The starting design is a 68-residue minibinder that rests its third helix and a short terminal strand against the target, a lipocalin/cytosolic fatty-acid binding domain-containing protein from Oppiella nova.

Target sequence: MDQFIGKFVQTSSNNMEGYLTAFGQADKIPIYNSKPRVLEVSKLGAVYTNKMFTNGCSSVNEFELDKEFDATLPDGTPCRAVMTLDGNRLVERRTRRGIIEIENIREFVGNELRMTITIGSVISGMTFARQ

Starting design: LEAVERANRLRRRLSPREKRRVLRRAIRAALDGEPVDEETEVGRMIAGLASVIKLQHVLTGSTRFSFE

Predicted complex (target, then binder):
Amino acid sequence: MDQFIGKFVQTSSNNMEGYLTAFGQADKIPIYNSKPRVLEVSKLGAVYTNKMFTNGCSSVNEFELDKEFDATLPDGTPCRAVMTLDGNRLVERRTRRGIIEIENIREFVGNELRMTITIGSVISGMTFARQ
Amino acid sequence: LEAVERANRLRRRLSPREKRRVLRRAIRAALDGEPVDEETEVGRMIAGLASVIKLQHVLTGSTRFSFE
Repeated sequence: MDQFIGKFVQTSSNNMEGYLTAFGQADKIPIYNSKPRVLEVSKLGAVYTNKMFTNGCSSVNEFELDKEFDATLPDGTPCRAVMTLDGNRLVERRTRRGIIEIENIREFVGNELRMTITIGSVISGMTFARQ
Repeated sequence: LEAVERANRLRRRLSPREKRRVLRRAIRAALDGEPVDEETEVGRMIAGLASVIKLQHVLTGSTRFSFE
């Protein structure tokens, strides 16, 4: 888990338009494209804080590994989320009614943090550089 | 919107910490669907920040936010 702690600046994206469109958020594509994101992960005891920041604003999640927490799907629908370590991969799964709606996998490829996001058949992602 | 207007009147005499608290409340109201008066500079700023935060919530699945 320690390798995922720190500050990471977005370096690229792939099909984030597909991600946004899959949940009816295509109107957000111009805002998404306007600036890169910064991902910041910190730890206090067993609690991790996951922060994604742009334009002076961040969205914040707090979680413990292997412990479900309340979240939302991109359209605002309530769901449950869980963060799990699977070897070298940090796996987020957002589930509703027992169905995995979103899987988000963080993994290092060399020094690059790669985030791969799956929504059914739609695959998207982002890459980040450690700061 | 009444919350934005009251925030504007109070903001002129508030500490930086109080200004942030008032601004955060106005942004939260906008995220919850309250109309924002975009004819004012402050209203346009609030609407802009709410749009960015909404995108961040879409990307992360969280409804909590912070700002600088």

On the binder's third helix, Leu55, Val58 and Leu59 meet a patch that includes target Tyr19, Ile31, Tyr32 and Pro74. The chain turns through Gly61 and Ser62, then pairs its backbone with target Val60, Ser58 and Gly56. All structures and outcomes here are computed, not measured, with each effect drawn from a comparison of predicted interfaces.

## Candidate 1

With glutamine in place of Val58 and serine in place of both Leu59 and Arg64, the binder's predicted grip is looser than at the start. The variant cannot be placed reliably. It gives up two hydrophobic side chains and the salt bridge to target Glu62, any of which could matter.

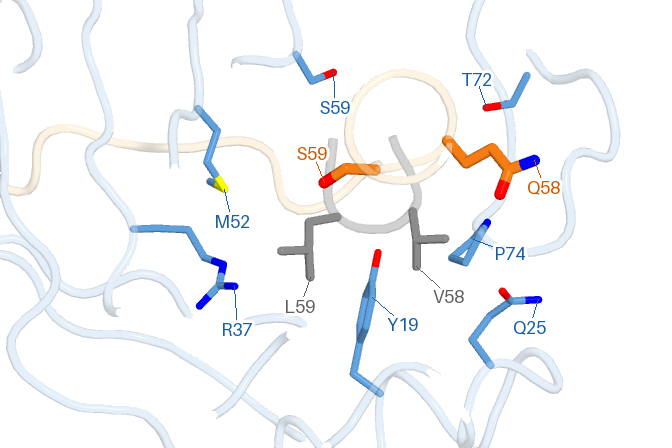
Gln58 and Ser59 overlaid on the earlier pose near target Tyr19 and Pro74, with old side chains gray, new ones orange and target residues blue. Each close-up shows one of several predicted models, with close polar atoms joined by dashes; the text counts only contacts that most of the models share.

## Candidate 2

Putting isoleucine in place of Leu55 and serine in place of Gly61 hurts predicted binding. No dependable pose emerges. Isoleucine's branching may fit target Ile31 and Tyr32 less well, or serine may strain the turn where glycine bonds to target Thr72.

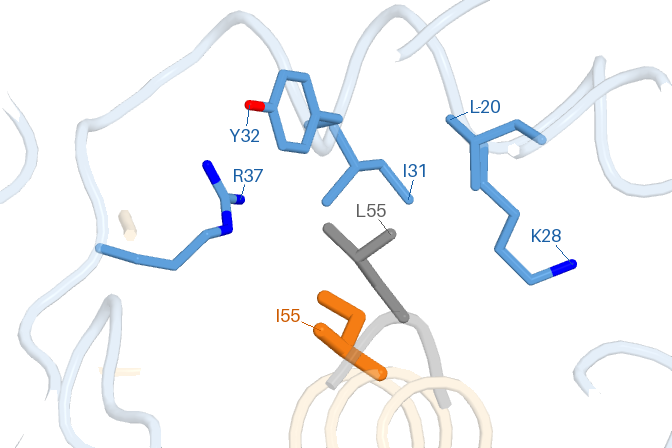
Ile55 overlaid on the earlier pose beside target Ile31 and Tyr32.

## Candidate 3

Given alanine in place of Lys54 and aspartate in place of Ser66, the binder is expected to bind far better. Lys54 lay against target Lys28, so alanine plausibly relieves repulsion between like charges. Asp66 keeps the backbone bond to target Ser58 but loses serine's side-chain bond. Binder Val4, Asn8 and Ser51 gain contacts with target Ile31, Asn55 and Lys28 respectively, while a few third-helix contacts fade. This becomes the current lead.

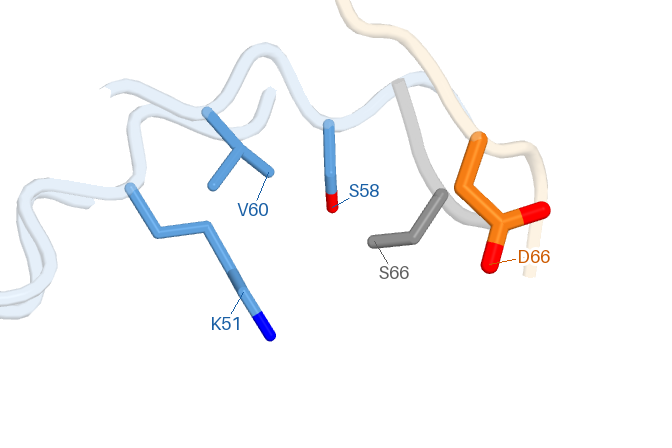
Aspartate in place of Ser66, near target Lys51, Ser58 and Val60.

## Candidate 4

With phenylalanine in place of Ser51 and alanine in place of Thr60, the binder shows a large loss in predicted affinity relative to the current lead. Its placement is uncertain. The ring may crowd target Lys28, and alanine cannot make threonine's hydrogen bond to target Ser59.

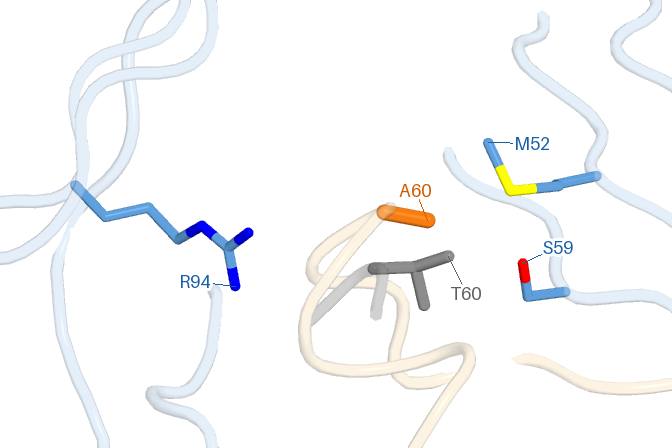
Alanine in place of Thr60, near target Met52, Ser59 and Arg94.

## Candidate 5

Asparagine in place of Gly61 and alanine in place of Ser62 leave the modelled grip much looser. There is no trustworthy pose, but the turn may need glycine's flexibility beside target Thr72, or the serine hydroxyl that bonds to the backbone of target Val60.

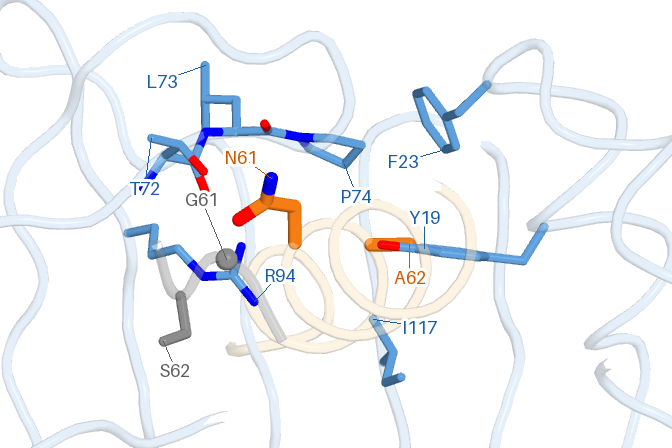
Asn61 and Ala62 overlaid on the earlier pose near target Thr72, Pro74 and Arg94.

## Candidate 6

Serine in place of Asn8, with leucine in place of both Ser62 and Glu68, badly hurts predicted binding. The new contacts are unresolved. Asn8 and Ser62 bonded to the target backbone at Asn55 and Val60; a shorter serine may not reach, and leucine's side chain cannot hydrogen-bond.

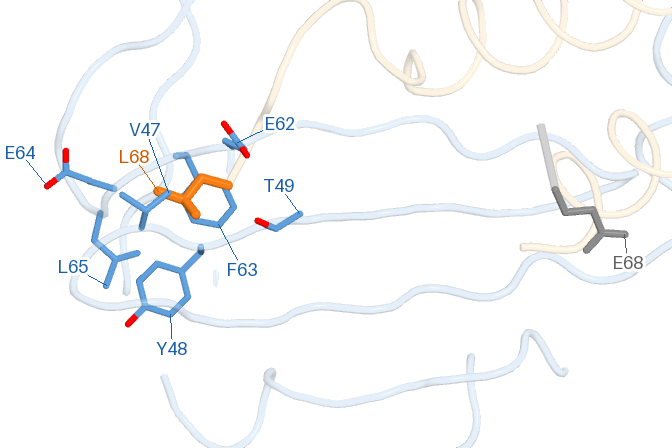
Leu68 in an overlay on the earlier pose, with target Tyr48, Glu62 and Glu64.

## Candidate 7

If the binder takes phenylalanine in place of Ile53, alanine in place of Leu59 and valine in place of Glu68, it is predicted to bind far worse. It finds no convincing position. Leu59's packing against target Tyr32 and Glu68's against target Phe53 are possible casualties.

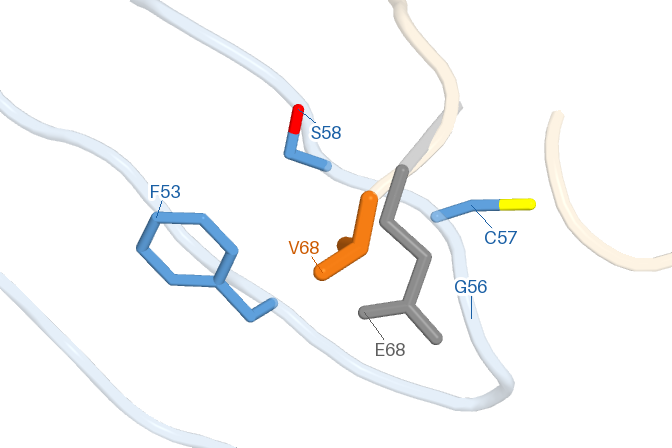
Valine in place of Glu68, near target Phe53 and Gly56.

## Candidate 8

Tryptophan in place of Phe67 and glutamine in place of Glu68 bring a loss in computed affinity. Phenylalanine lay against target Gly56 and Cys57, whereas the larger ring only grazes Gly56. Gln68 keeps its backbone bond but slips off target Phe53, so the tail appears less snug.

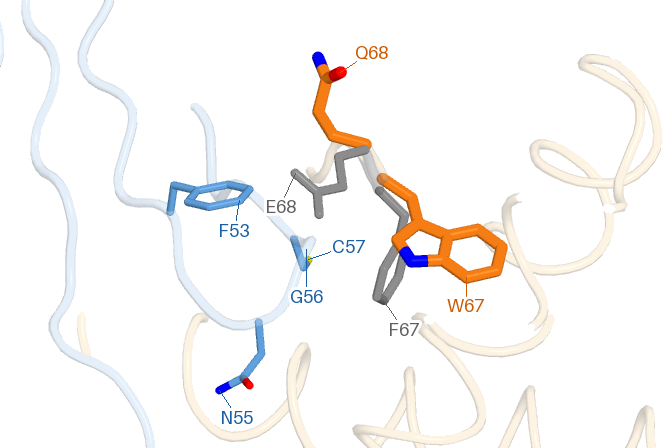
Trp67 and Gln68 beside target Phe53, Gly56 and Cys57.

## Candidate 9

With asparagine in place of His57 and glutamate in place of Ser62, the predicted grip is much looser. The original side chains hydrogen-bond to target Thr72 and Val60. Such bonds depend on reach, which both changes alter, though no reliable pose confirms this explanation.

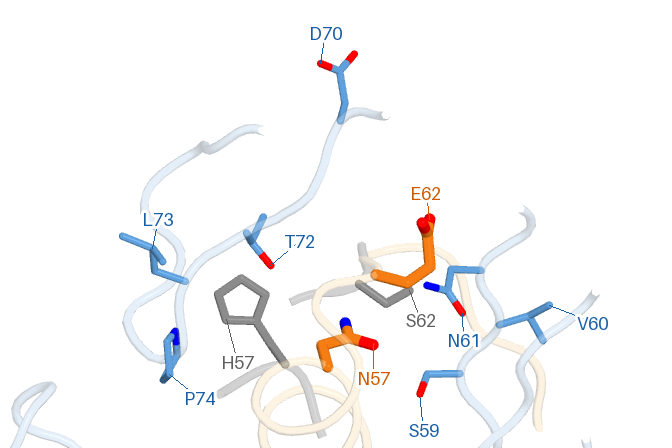
Asn57 and Glu62 near target Val60, Asp70 and Thr72.

## Candidate 10

Glycine in place of Leu55 and leucine in place of Phe67 severely hurt modelled binding. Leu55 nestled among target Leu20, Lys28, Ile31 and Tyr32; glycine holds none of them, and Leu67 only brushes target Gly56 and Cys57. The binder shifts, suggesting that it has lost hydrophobic anchoring.

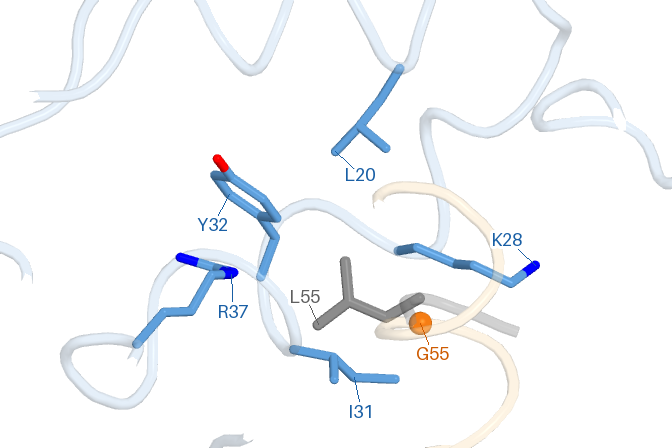
Glycine in place of Leu55, facing target Leu20, Lys28, Ile31 and Tyr32.

## Candidate 11

Given aspartate in place of Asn8 and alanine in place of Glu68, the binder is expected to bind far worse. Ala68 retains glutamate's contacts, but Asp8 loses the bond to the backbone of target Asn55, perhaps because its side chain cannot donate a hydrogen. Packing around target Cys57 also thins.

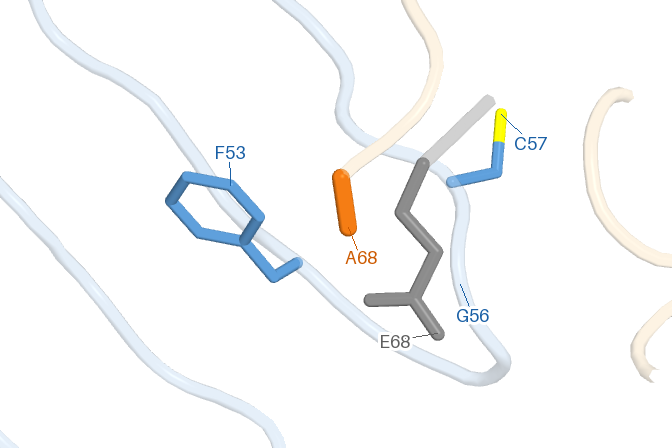
Alanine in place of Glu68, against target Phe53 and Gly56.

## Candidate 12

With glutamate in place of Ile27 and alanine in place of Val58, predicted affinity falls below the current lead's. Position 27 makes no lasting target contact either way. Ala58 still bonds to target Tyr19 and touches Pro74 but no longer reaches Gln25, which may contribute.

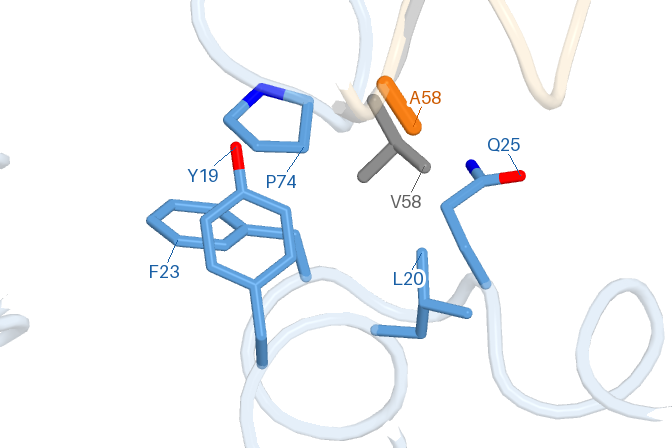
Alanine in place of Val58, near target Tyr19, Gln25 and Pro74.

## Candidate 13

Glutamine in place of His57 and alanine in place of Val58 loosen the computed grip. Contact with target Gln25 disappears again, along with histidine's hydrogen bond to target Thr72. The binder's first helix also lets go of target Ile31 and Asn55.

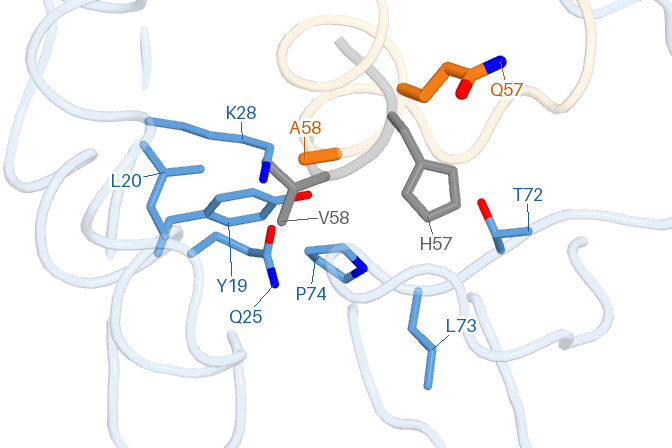
Gln57 and Ala58 near target Gln25, Thr72 and Pro74.

## Candidate 14

Alanine in place of Ile53, methionine in place of Phe65 and aspartate in place of Phe67 greatly hurt predicted binding. The pose is unsettled. Ile53 scarcely met the target, while both rings lay against target Cys57, making their removal the likelier cause.

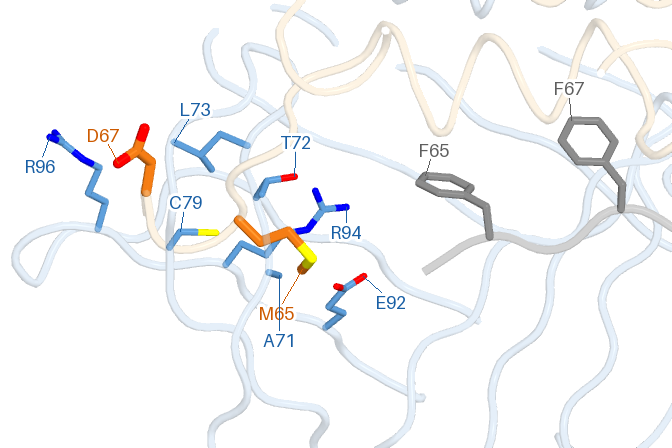
Met65 and Asp67 in an overlay on the earlier pose, with target Thr72, Arg94 and Arg96.

## Candidate 15

If it carries serine in place of Ala54 and leucine in place of Phe65, the binder is predicted to bind far worse. No clear arrangement results. Leucine may cover target Cys57 and Ser59 less well than a flat ring, and serine may weaken the helix.

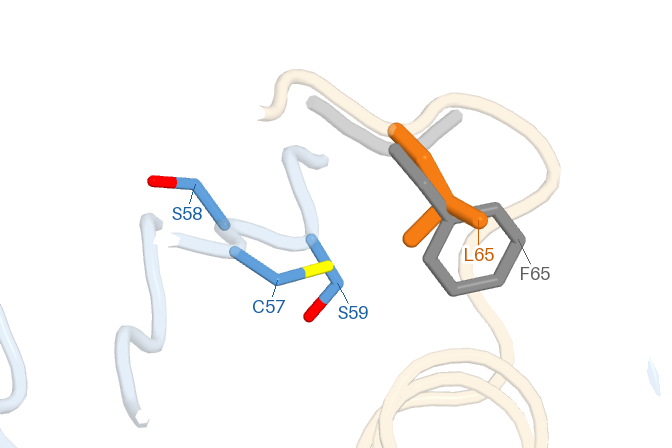
Leucine in place of Phe65, beside target Cys57, Ser58 and Ser59.

## Candidate 16

Methionine in place of Phe65 and leucine in place of Phe67 bring a large loss in modelled affinity. The complex is poorly defined, but only the two rings have changed, suggesting that hydrophobicity alone is not enough around target Cys57.

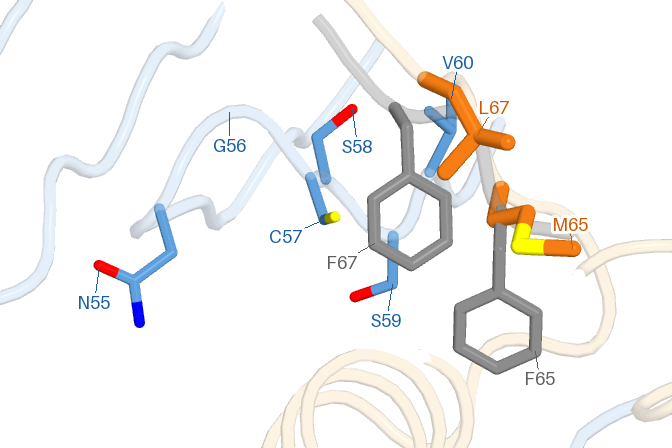
Met65 and Leu67 along target Gly56, Cys57 and Ser59.

## Candidate 17

With tyrosine in place of Arg11 and aspartate in place of Glu68, the predicted grip is tighter. Arg11 only skimmed target Gly56, and tyrosine has no persistent contact. Asp68 preserves the negative charge, the packing against target Phe53 and the backbone bond to Gly56. These contacts do not explain the gain. Both changes enter the current lead.

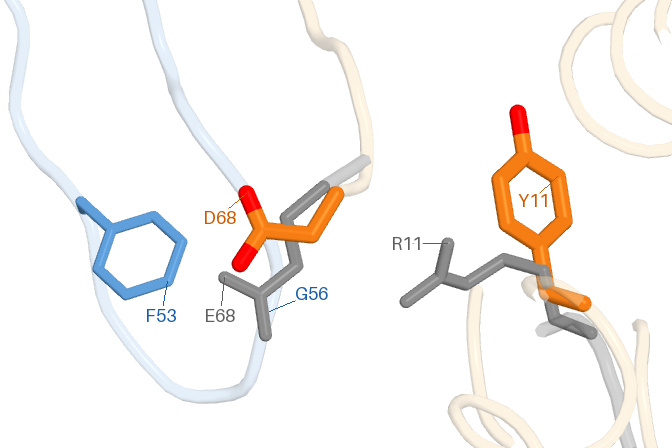
Tyr11 and Asp68, shown with target Phe53 and Gly56.

## Candidate 18

Valine in place of Leu55, glutamine in place of Phe65 and leucine in place of Phe67 sharply hurt computed binding. Without a credible pose, the likely reading is that valine underfills the patch at target Ile31 and Tyr32, the strand misses its rings, or both.

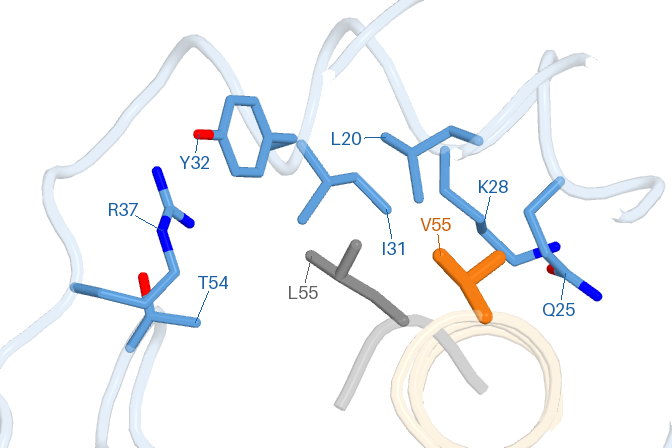
Val55 overlaid on the earlier pose among target Leu20, Ile31 and Tyr32.

## Candidate 19

Given methionine in place of Leu1, glutamate in place of Val42 and serine in place of Asp66, the binder is expected to bind better. Leu1 touched only target Ser34; the longer methionine also reaches Pro30 and Ile31, a plausible source of the gain. Binder Val4 adds contact with target Asn55, Glu42 stays off the interface, and Ser66 keeps the backbone bond to target Ser58. All three changes are kept.

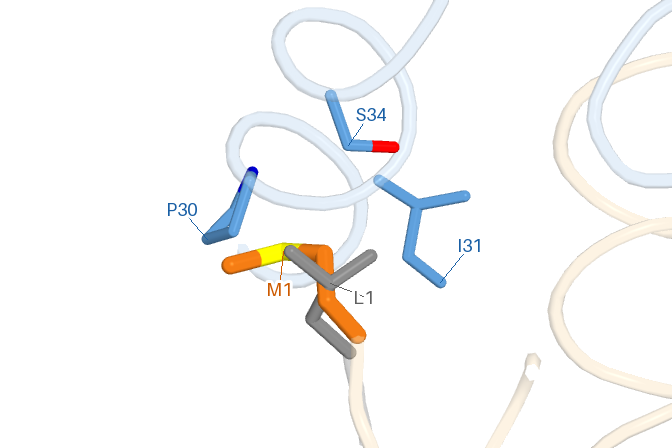
Methionine in place of Leu1, against target Pro30, Ile31 and Ser34.

## The resulting design

Candidate 19 is the best overall, with far better predicted binding than the start. It carries Met1, Tyr11, Glu42, Ala54 and Asp68, with position 66 back to serine.

Final sequence: MEAVERANRLYRRLSPREKRRVLRRAIRAALDGEPVDEETEEGRMIAGLASVIALQHVLTGSTRFSFD

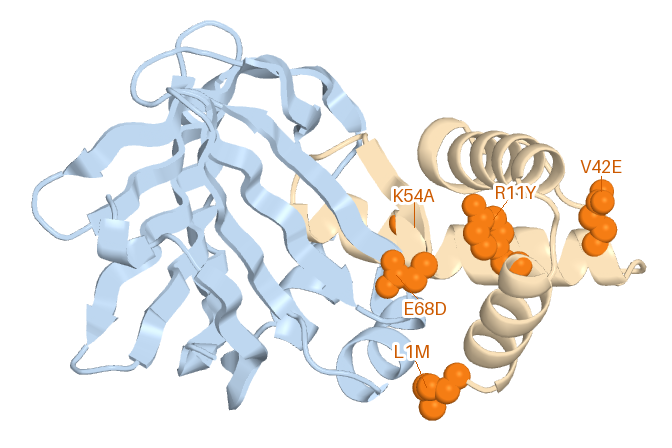
The final complex, with the target pale blue, the binder pale orange and side chains that differ from the start as orange spheres.

## What the target wants

The predictions favor a hydrophobic helix face, with binder Leu55, Val58 and Leu59 against the patch around target Tyr19 and Tyr32. They also favor a compact Gly61–Ser62 turn, then a paired strand whose Phe65 and Phe67 cover target Cys57. Binder Asn8 and His57 supply hydrogen bonds, and Thr60 rests on target Met52. At the edges, they prefer a small, uncharged binder residue at 54, a long hydrophobic one at 1 and an acidic one at 68.

They disfavor a positive charge beside target Lys28, shrinking the helix's hydrophobic anchors, adding bulk to the turn and replacing the strand's phenylalanines. Because every candidate combines changes, each single-position preference remains an inference.